Side-chain changes in a minibinder against a Ruegeria CHAP domain-containing protein

The target is a CHAP domain-containing protein from Ruegeria, possibly a single domain of it.

Target sequence: MALQEVSKKRARGQRVWCVPYARDLSGIEIRGNAKDWWGRAQQVFERGKEPVVGAVMSFRATRGMPLGHVAVVSDILTNREVIVNHANWHRNKVSLKMGVKDVSKNNDWTLVRVESQPGRYGNPYPVNGFIYPAVDE

Starting minibinder: RLLTRLQKRLILDFMEKKGFSRDRVEAIMAKHGNDISKTLNELGDLVQAKAAESNDADLFQAFIDFEDEVYDQ

Predicted starting complex, target first:
Amino acid sequence: MALQEVSKKRARGQRVWCVPYARDLSGIEIRGNAKDWWGRAQQVFERGKEPVVGAVMSFRATRGMPLGHVAVVSDILTNREVIVNHANWHRNKVSLKMGVKDVSKNNDWTLVRVESQPGRYGNPYPVNGFIYPAVDE
Amino acid sequence: RLLTRLQKRLILDFMEKKGFSRDRVEAIMAKHGNDISKTLNELGDLVQAKAAESNDADLFQAFIDFEDEVYDQ
Repeated sequence: MALQEVSKKRARGQRVWCVPYARDLSGIEIRGNAKDWWGRAQQVFERGKEPVVGAVMSFRATRGMPLGHVAVVSDILTNREVIVNHANWHRNKVSLKMGVKDVSKNNDWTLVRVESQPGRYGNPYPVNGFIYPAVDE
Repeated sequence: RLLTRLQKRLILDFMEKKGFSRDRVEAIMAKHGNDISKTLNELGDLVQAKAAESNDADLFQAFIDFEDEVYDQ
């Protein structure tokens, strides 16, 4: 379980990172830097523009976040608001209930603001889309 | 809490293989009094910066995996 791994790492003073956390939490077994998950998901996992609970939100690399970021959707609140569960948005922390708002013109989740502090949404960040876990129906 | 001799050797070998100066890595160990978490946190920041510069897709992931190995010793 992803939280059990975090507890083990914290007990021994080890830093948590967004990629191992997202992999453990979502079951989407992609390796590499967060920015590379979008491309590596192609033809292995379904990708889309719509949030789904359990999907990985894939952030594009920026100058301030040069390796990108990944977060797991834990709740969908509105057509423009979700809650994510992710690690290392704040250095070495797990955030279980962080809000994310779609601020894109066309509601296609290509640009989001993240609730970096309670009630405070930060600067916009570009998003590739969502990577969906494999579904065996 | 403190790096063992084996852990220091593993870190020096890994970092040198990835293109970091052995002297620089030793200086970082000494700076932190061989504290394992402070040392690996600073080394991780260096690796992250190099990975961003070089577009080496696997460098930072390799460090994350290696970090687990060091802590498991």

All structures and binding effects described here are computed predictions, not experimental measurements.

The first round makes the change Ile64Asn in the binder's fourth helix, where the isoleucine rests against target Trp17. The predicted consequence is that binding worsens relative to the starting design. No reliable pose emerges, but a small polar amide is probably a poor partner for the tryptophan ring. The starting design remains the template, meaning the best design so far, on which each change is made.

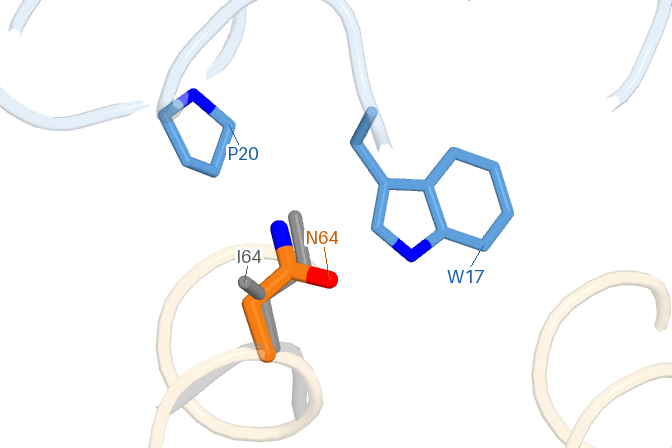
Ile64Asn is shown near target Trp17 and Pro20, with the old side chain gray, the new one orange and target residues blue. Throughout, dashed lines are the polar contacts of just the one model drawn; the text follows the consensus of the predictions, so the two can differ.

Round two replaces the same isoleucine, the neighbor of target Trp17, through Ile64Met. This form is predicted to perform better than the template. Methionine keeps that contact and also reaches target Val19 and Pro20, suggesting that a longer, flexible nonpolar chain covers this patch more fully. Elsewhere, binder Gln61 gains contact with target Arg31, while binder Asp68 loses its salt bridge to target Arg12. Met64 joins the template.

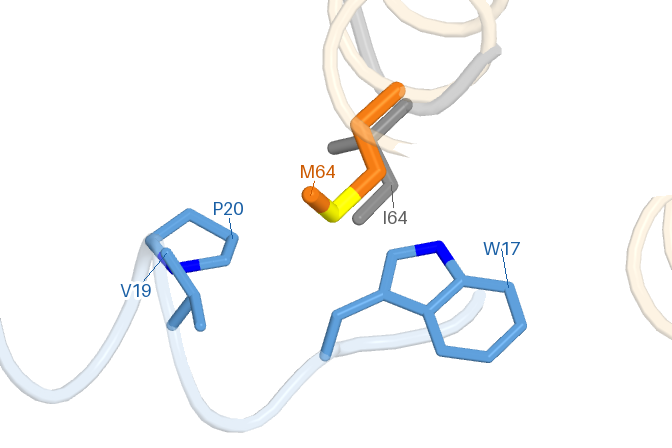
Ile64Met is shown with target Trp17, Val19 and Pro20.

Round three tries Asp45Glu in the third helix, where the aspartate forms salt bridges with target Arg15 and Arg91. With this change, the binder is expected to track the template closely. Glutamate pairs with the same arginines, so the site seems to accept either length of acid. Asp45 stays.

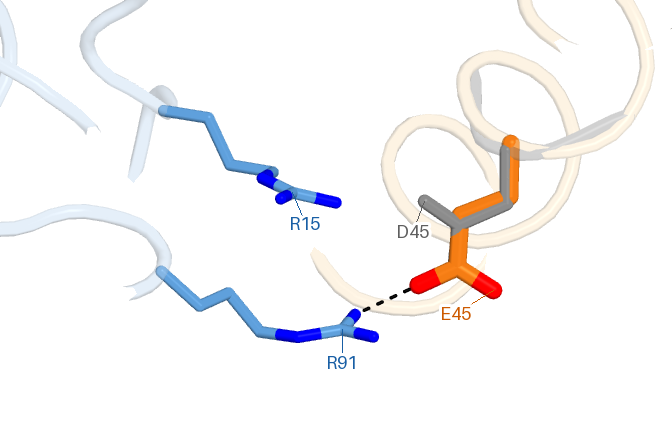
Asp45Glu is shown with target Arg15 and Arg91.

Round four makes Tyr71Phe in the fourth helix. The tyrosine lies along target Arg12, Gly13 and Gln14 and hydrogen-bonds to the Gly13 backbone. In the modelled complex, the variant binds more favorably than the template. Phenylalanine gives up the hydrogen bond but covers the same residues. The ring seems to be what matters, and the hydroxyl may not repay the cost of shedding its water. Phe71 is carried forward.

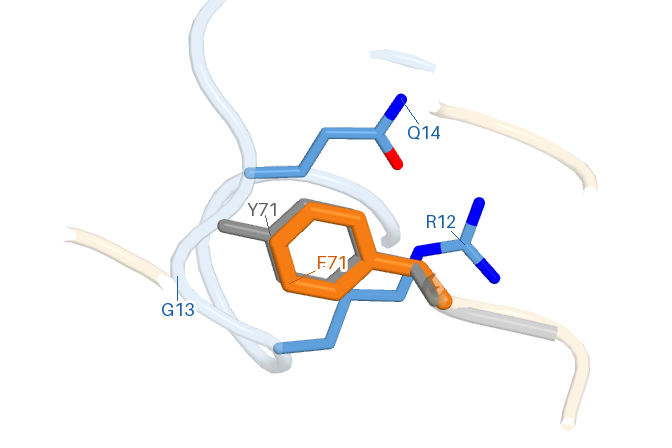
Tyr71Phe is shown with target Arg12, Gly13 and Gln14.

In round five, Ala52Gly alters a third-helix residue that sits against target Pro66. What follows is a predicted impairment of binding. Glycine only grazes target Pro66 and Leu67, although binder Asn41 gains a backbone hydrogen bond with target Arg15. Removing the methyl group probably costs both nonpolar contact and helix stability. Ala52 stays.

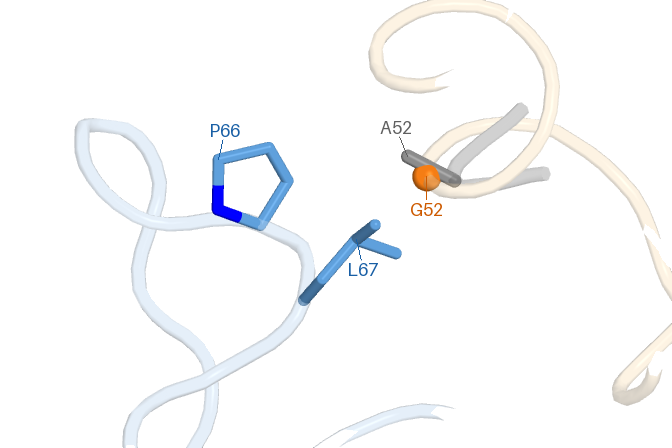
Ala52Gly is shown with target Pro66 and Leu67.

Round six tries Asp56Glu in the loop before the fourth helix, where the aspartate has a backbone hydrogen bond with target Asn33. The calculation suggests unchanged binding. Glutamate makes no lasting contact with the target, so that bond appears dispensable. The template keeps Asp56.

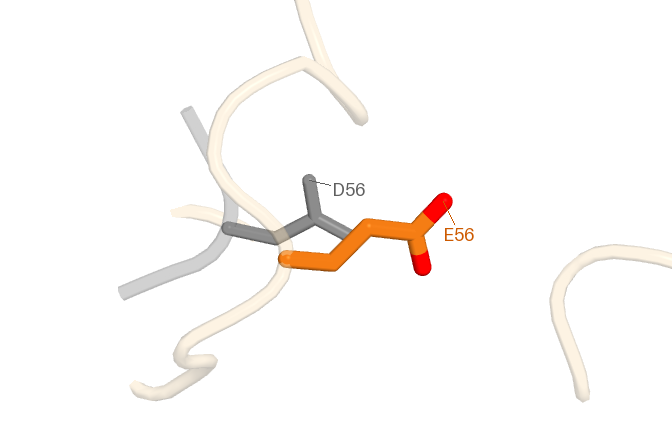
Asp56Glu is shown with no target residue close enough to draw.

Round seven makes Glu67Lys in the fourth helix, where the glutamate touches target Gln14 and hydrogen-bonds to target Trp17. Predicted binding worsens sharply, and the variant cannot be placed with confidence. Lysine cannot accept a hydrogen bond from the tryptophan's ring NH, a likely cause, and its positive charge may add to the problem on this arginine-rich surface. Glu67 stays.

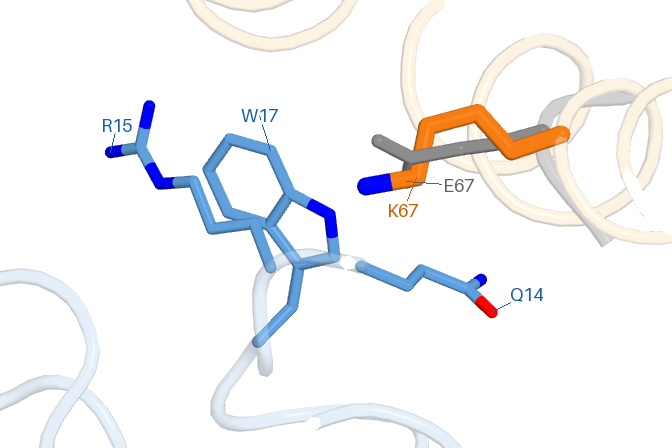
Glu67Lys, laid onto the earlier design's pose, is shown with target Gln14, Arg15 and Trp17.

Round eight tries Phe60Met in the same helix, where the phenylalanine contacts target Trp17 and Leu67. The new form is predicted to outperform the template. Methionine keeps only the Trp17 contact. Binder Asn41 gains a backbone hydrogen bond with target Arg15, while binder Gln48 and Glu67 ease away from target Leu67 and Gln14, respectively. These contacts do not readily explain the gain, though a flexible chain may settle more easily against the tryptophan. Met60 enters the template.

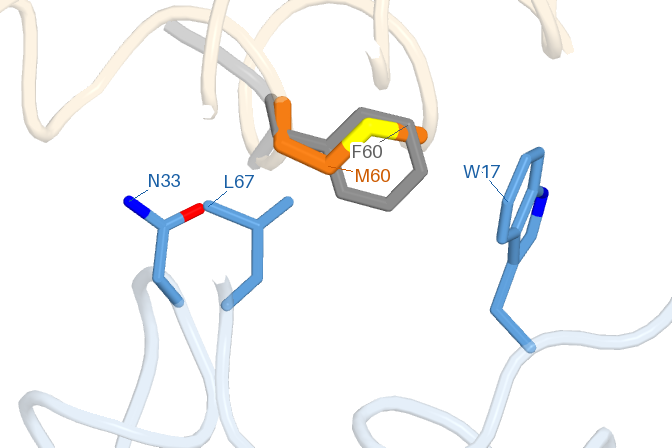
Phe60Met is shown with target Trp17, Asn33 and Leu67.

Round nine makes Asp65Arg, at a fourth-helix residue that forms a salt bridge with target Arg31. With this change, the binder is expected to underperform the template. The new arginine finds no stable partner, plausibly because like charges repel. Binder Ala52 gains contact with target Leu67, but binder Ala57, Asp58 and Met64 lose their links to target Asn33, Arg40 and Val19, respectively. Asp65 stays.

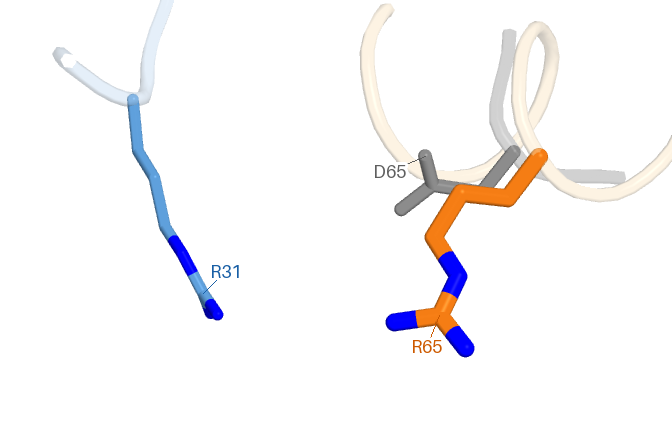
Asp65Arg is shown with target Arg31.

Round ten tries Glu67Ile, replacing the glutamate that hydrogen-bonds to target Trp17. In the models, this variant binds far less favorably than the template and has no dependable pose. Since a neutral side chain fares badly just as lysine does, the common cause is probably loss of the carboxylate and its hydrogen bond. Glu67 is retained.

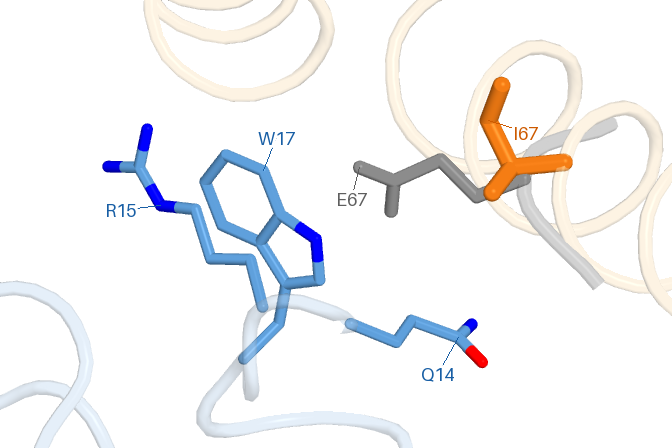
Glu67Ile, laid onto the earlier design's pose, is shown with target Gln14, Arg15 and Trp17.

In round eleven, Arg1Lys alters the binder's first residue, which just brushes target Arg12. No net effect on binding is predicted. Lysine keeps the charge and makes no persistent contact, as might be expected at the fringe of the interface. Arg1 stays.

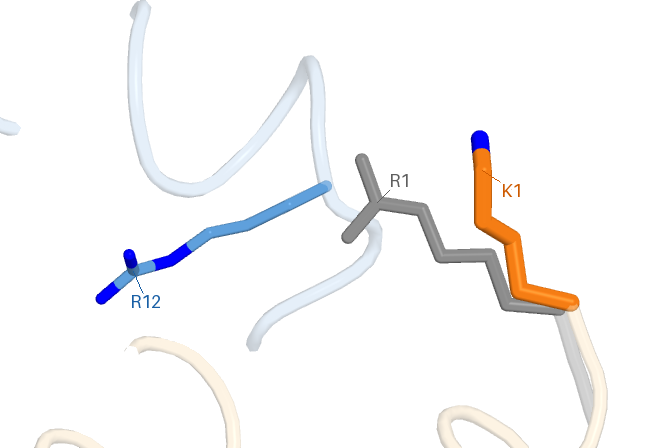
Arg1Lys is shown with target Arg12.

Round twelve makes Glu42Asp at a third-helix position with no regular target partner. The calculation points to unchanged binding. Aspartate has no partner either, so shortening this acid seems immaterial. Glu42 stays.

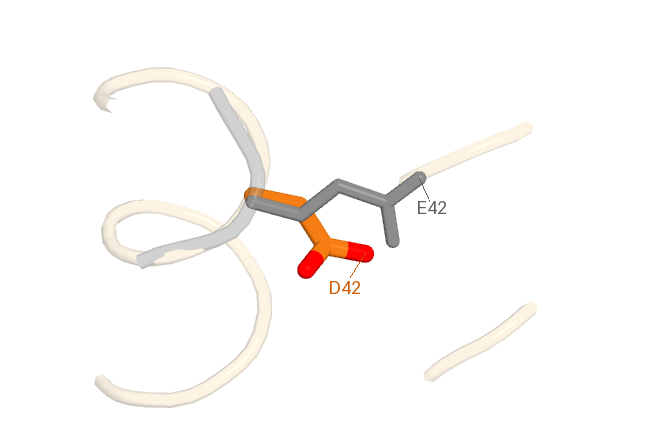
Glu42Asp is shown with no target residue close enough to draw.

Round thirteen tries Phe71Asp, replacing the ring that covers target Arg12, Gly13 and Gln14. Predicted binding falls steeply, and no trustworthy pose is found. An acid might seem suited to a spot beside an arginine, but the results with tyrosine, phenylalanine and aspartate together suggest that this loop needs a broad nonpolar face against it. Phe71 stays.

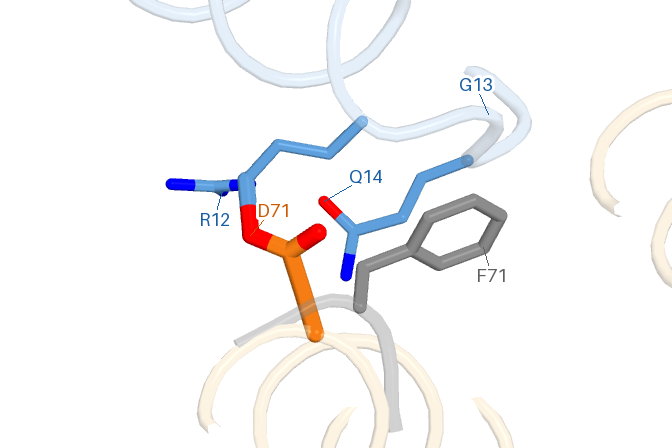
Phe71Asp is shown with target Arg12, Gly13 and Gln14.

Round fourteen makes Gln48Glu in the third helix, where the glutamine lightly touches target Arg15, Trp17, Leu67 and Asn88. This form is predicted to perform better than the template. Glutamate still only skims Arg15, Trp17 and Leu67, so direct contacts do not account for the gain. Longer-range attraction to the target's arginines is a possible reason. Glu48 is carried forward.

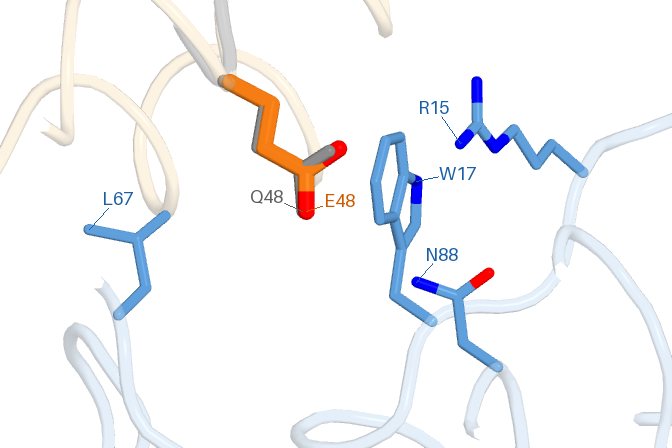
Gln48Glu is shown with target Arg15, Trp17, Leu67 and Asn88.

Round fifteen tries Gln61Glu in the fourth helix. The glutamine lies against target Arg31 and Gly32 and hydrogen-bonds to the Gly32 backbone. With the change, the binder is expected to match the template. Glutamate keeps the hydrogen bond and adds salt bridges to target Arg23 and Arg31. However, binder Ala57 loses its backbone hydrogen bond with target Asn33, and binder Asp58 its salt bridge with target Arg40, so gains and losses may cancel. Gln61 stays.

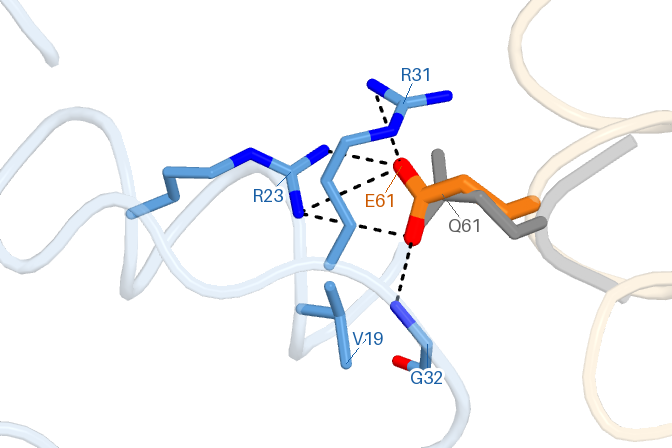
Gln61Glu is shown with target Val19, Arg23, Arg31 and Gly32.

Round sixteen makes Arg24Lys in the second helix, at a residue that does not engage the target. In the modelled complex, the variant binds about as favorably as the template. Lysine preserves the charge and is likewise unengaged, which probably explains the tie. Arg24 stays.

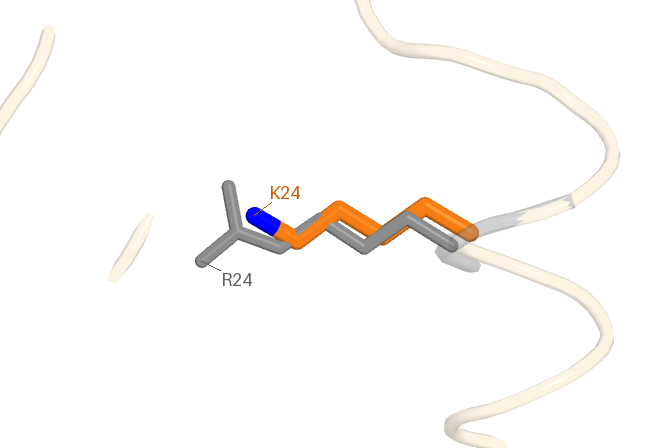
Arg24Lys is shown with no target residue close enough to draw.

In round seventeen, Ser37Tyr alters a third-helix serine that sits against target Gly13 and hydrogen-bonds to its backbone. What follows is a severe impairment of predicted binding. Tyrosine still touches Gly13 but loses the hydrogen bond, and its ring is probably too bulky for so close an approach to the target's main chain. Ser37 stays.

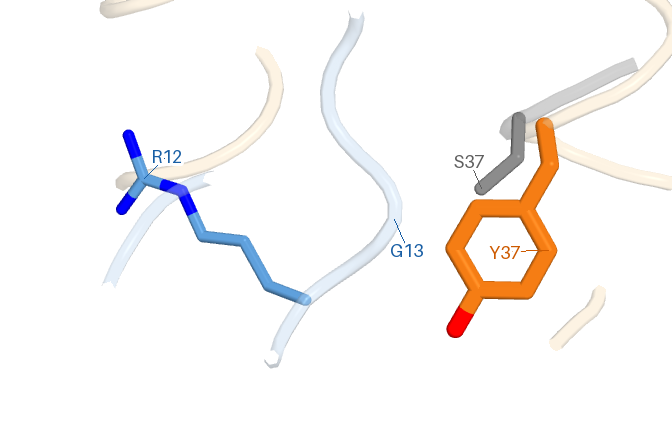
Ser37Tyr is shown with target Arg12 and Gly13.

Round eighteen tries Asp23Ser in the binder's second helix, where the aspartate has no sustained target contact. The calculation indicates essentially unchanged binding. Serine makes none either, suggesting that a charge here matters little. Asp23 stays.

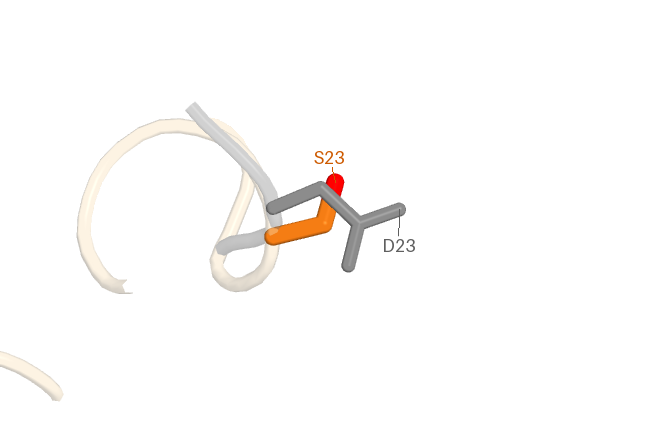
Asp23Ser is shown with no target residue close enough to draw.

The best design overall carries Gln48Glu/Phe60Met/Ile64Met/Tyr71Phe. It is predicted to bind far better than the starting design, and its interface is modelled with confidence.

Final sequence: RLLTRLQKRLILDFMEKKGFSRDRVEAIMAKHGNDISKTLNELGDLVEAKAAESNDADLMQAFMDFEDEVFDQ

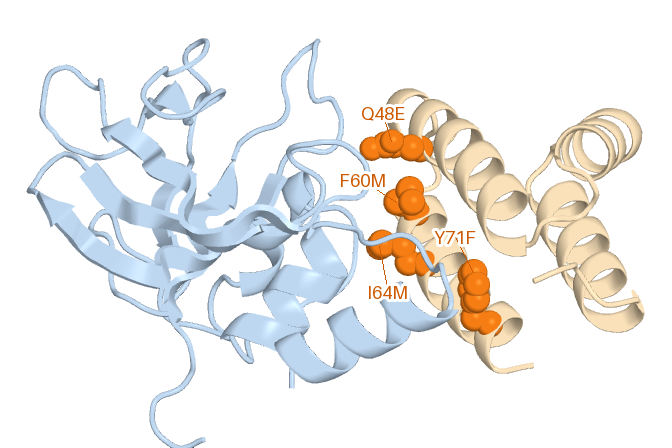
The final complex is shown with the target pale blue, the binder pale orange and the side chains that differ from the start as orange spheres.

Against this target, the predictions favor a nonpolar center bordered by acids, presented by the binder's third and fourth helices. Binder Met60, Phe63 and Met64 gather around target Trp17, with Met64 extending to Val19 and Pro20, and methionine is the best residue tried at both 60 and 64. Binder Glu67 supplies a hydrogen bond to the same tryptophan. Along target Arg12 to Gln14, the models prefer a plain aromatic ring at binder position 71 and a small hydrogen-bonding serine at 37, while binder Ala52 provides a methyl group against target Pro66.

Around this center, binder Asp45 pairs with target Arg15 and Arg91, Asp58 with Arg40, Asp65 with Arg31, and Asp72 with Arg12, though only 45 and 65 are tested. Glutamate is favored at binder position 48, but extra salt bridges from 61 bring no net predicted gain. The models argue against a small polar residue at 64, a positive charge at 65, loss of the acid at 67, an acid in place of the ring at 71, glycine at 52 and bulk at 37.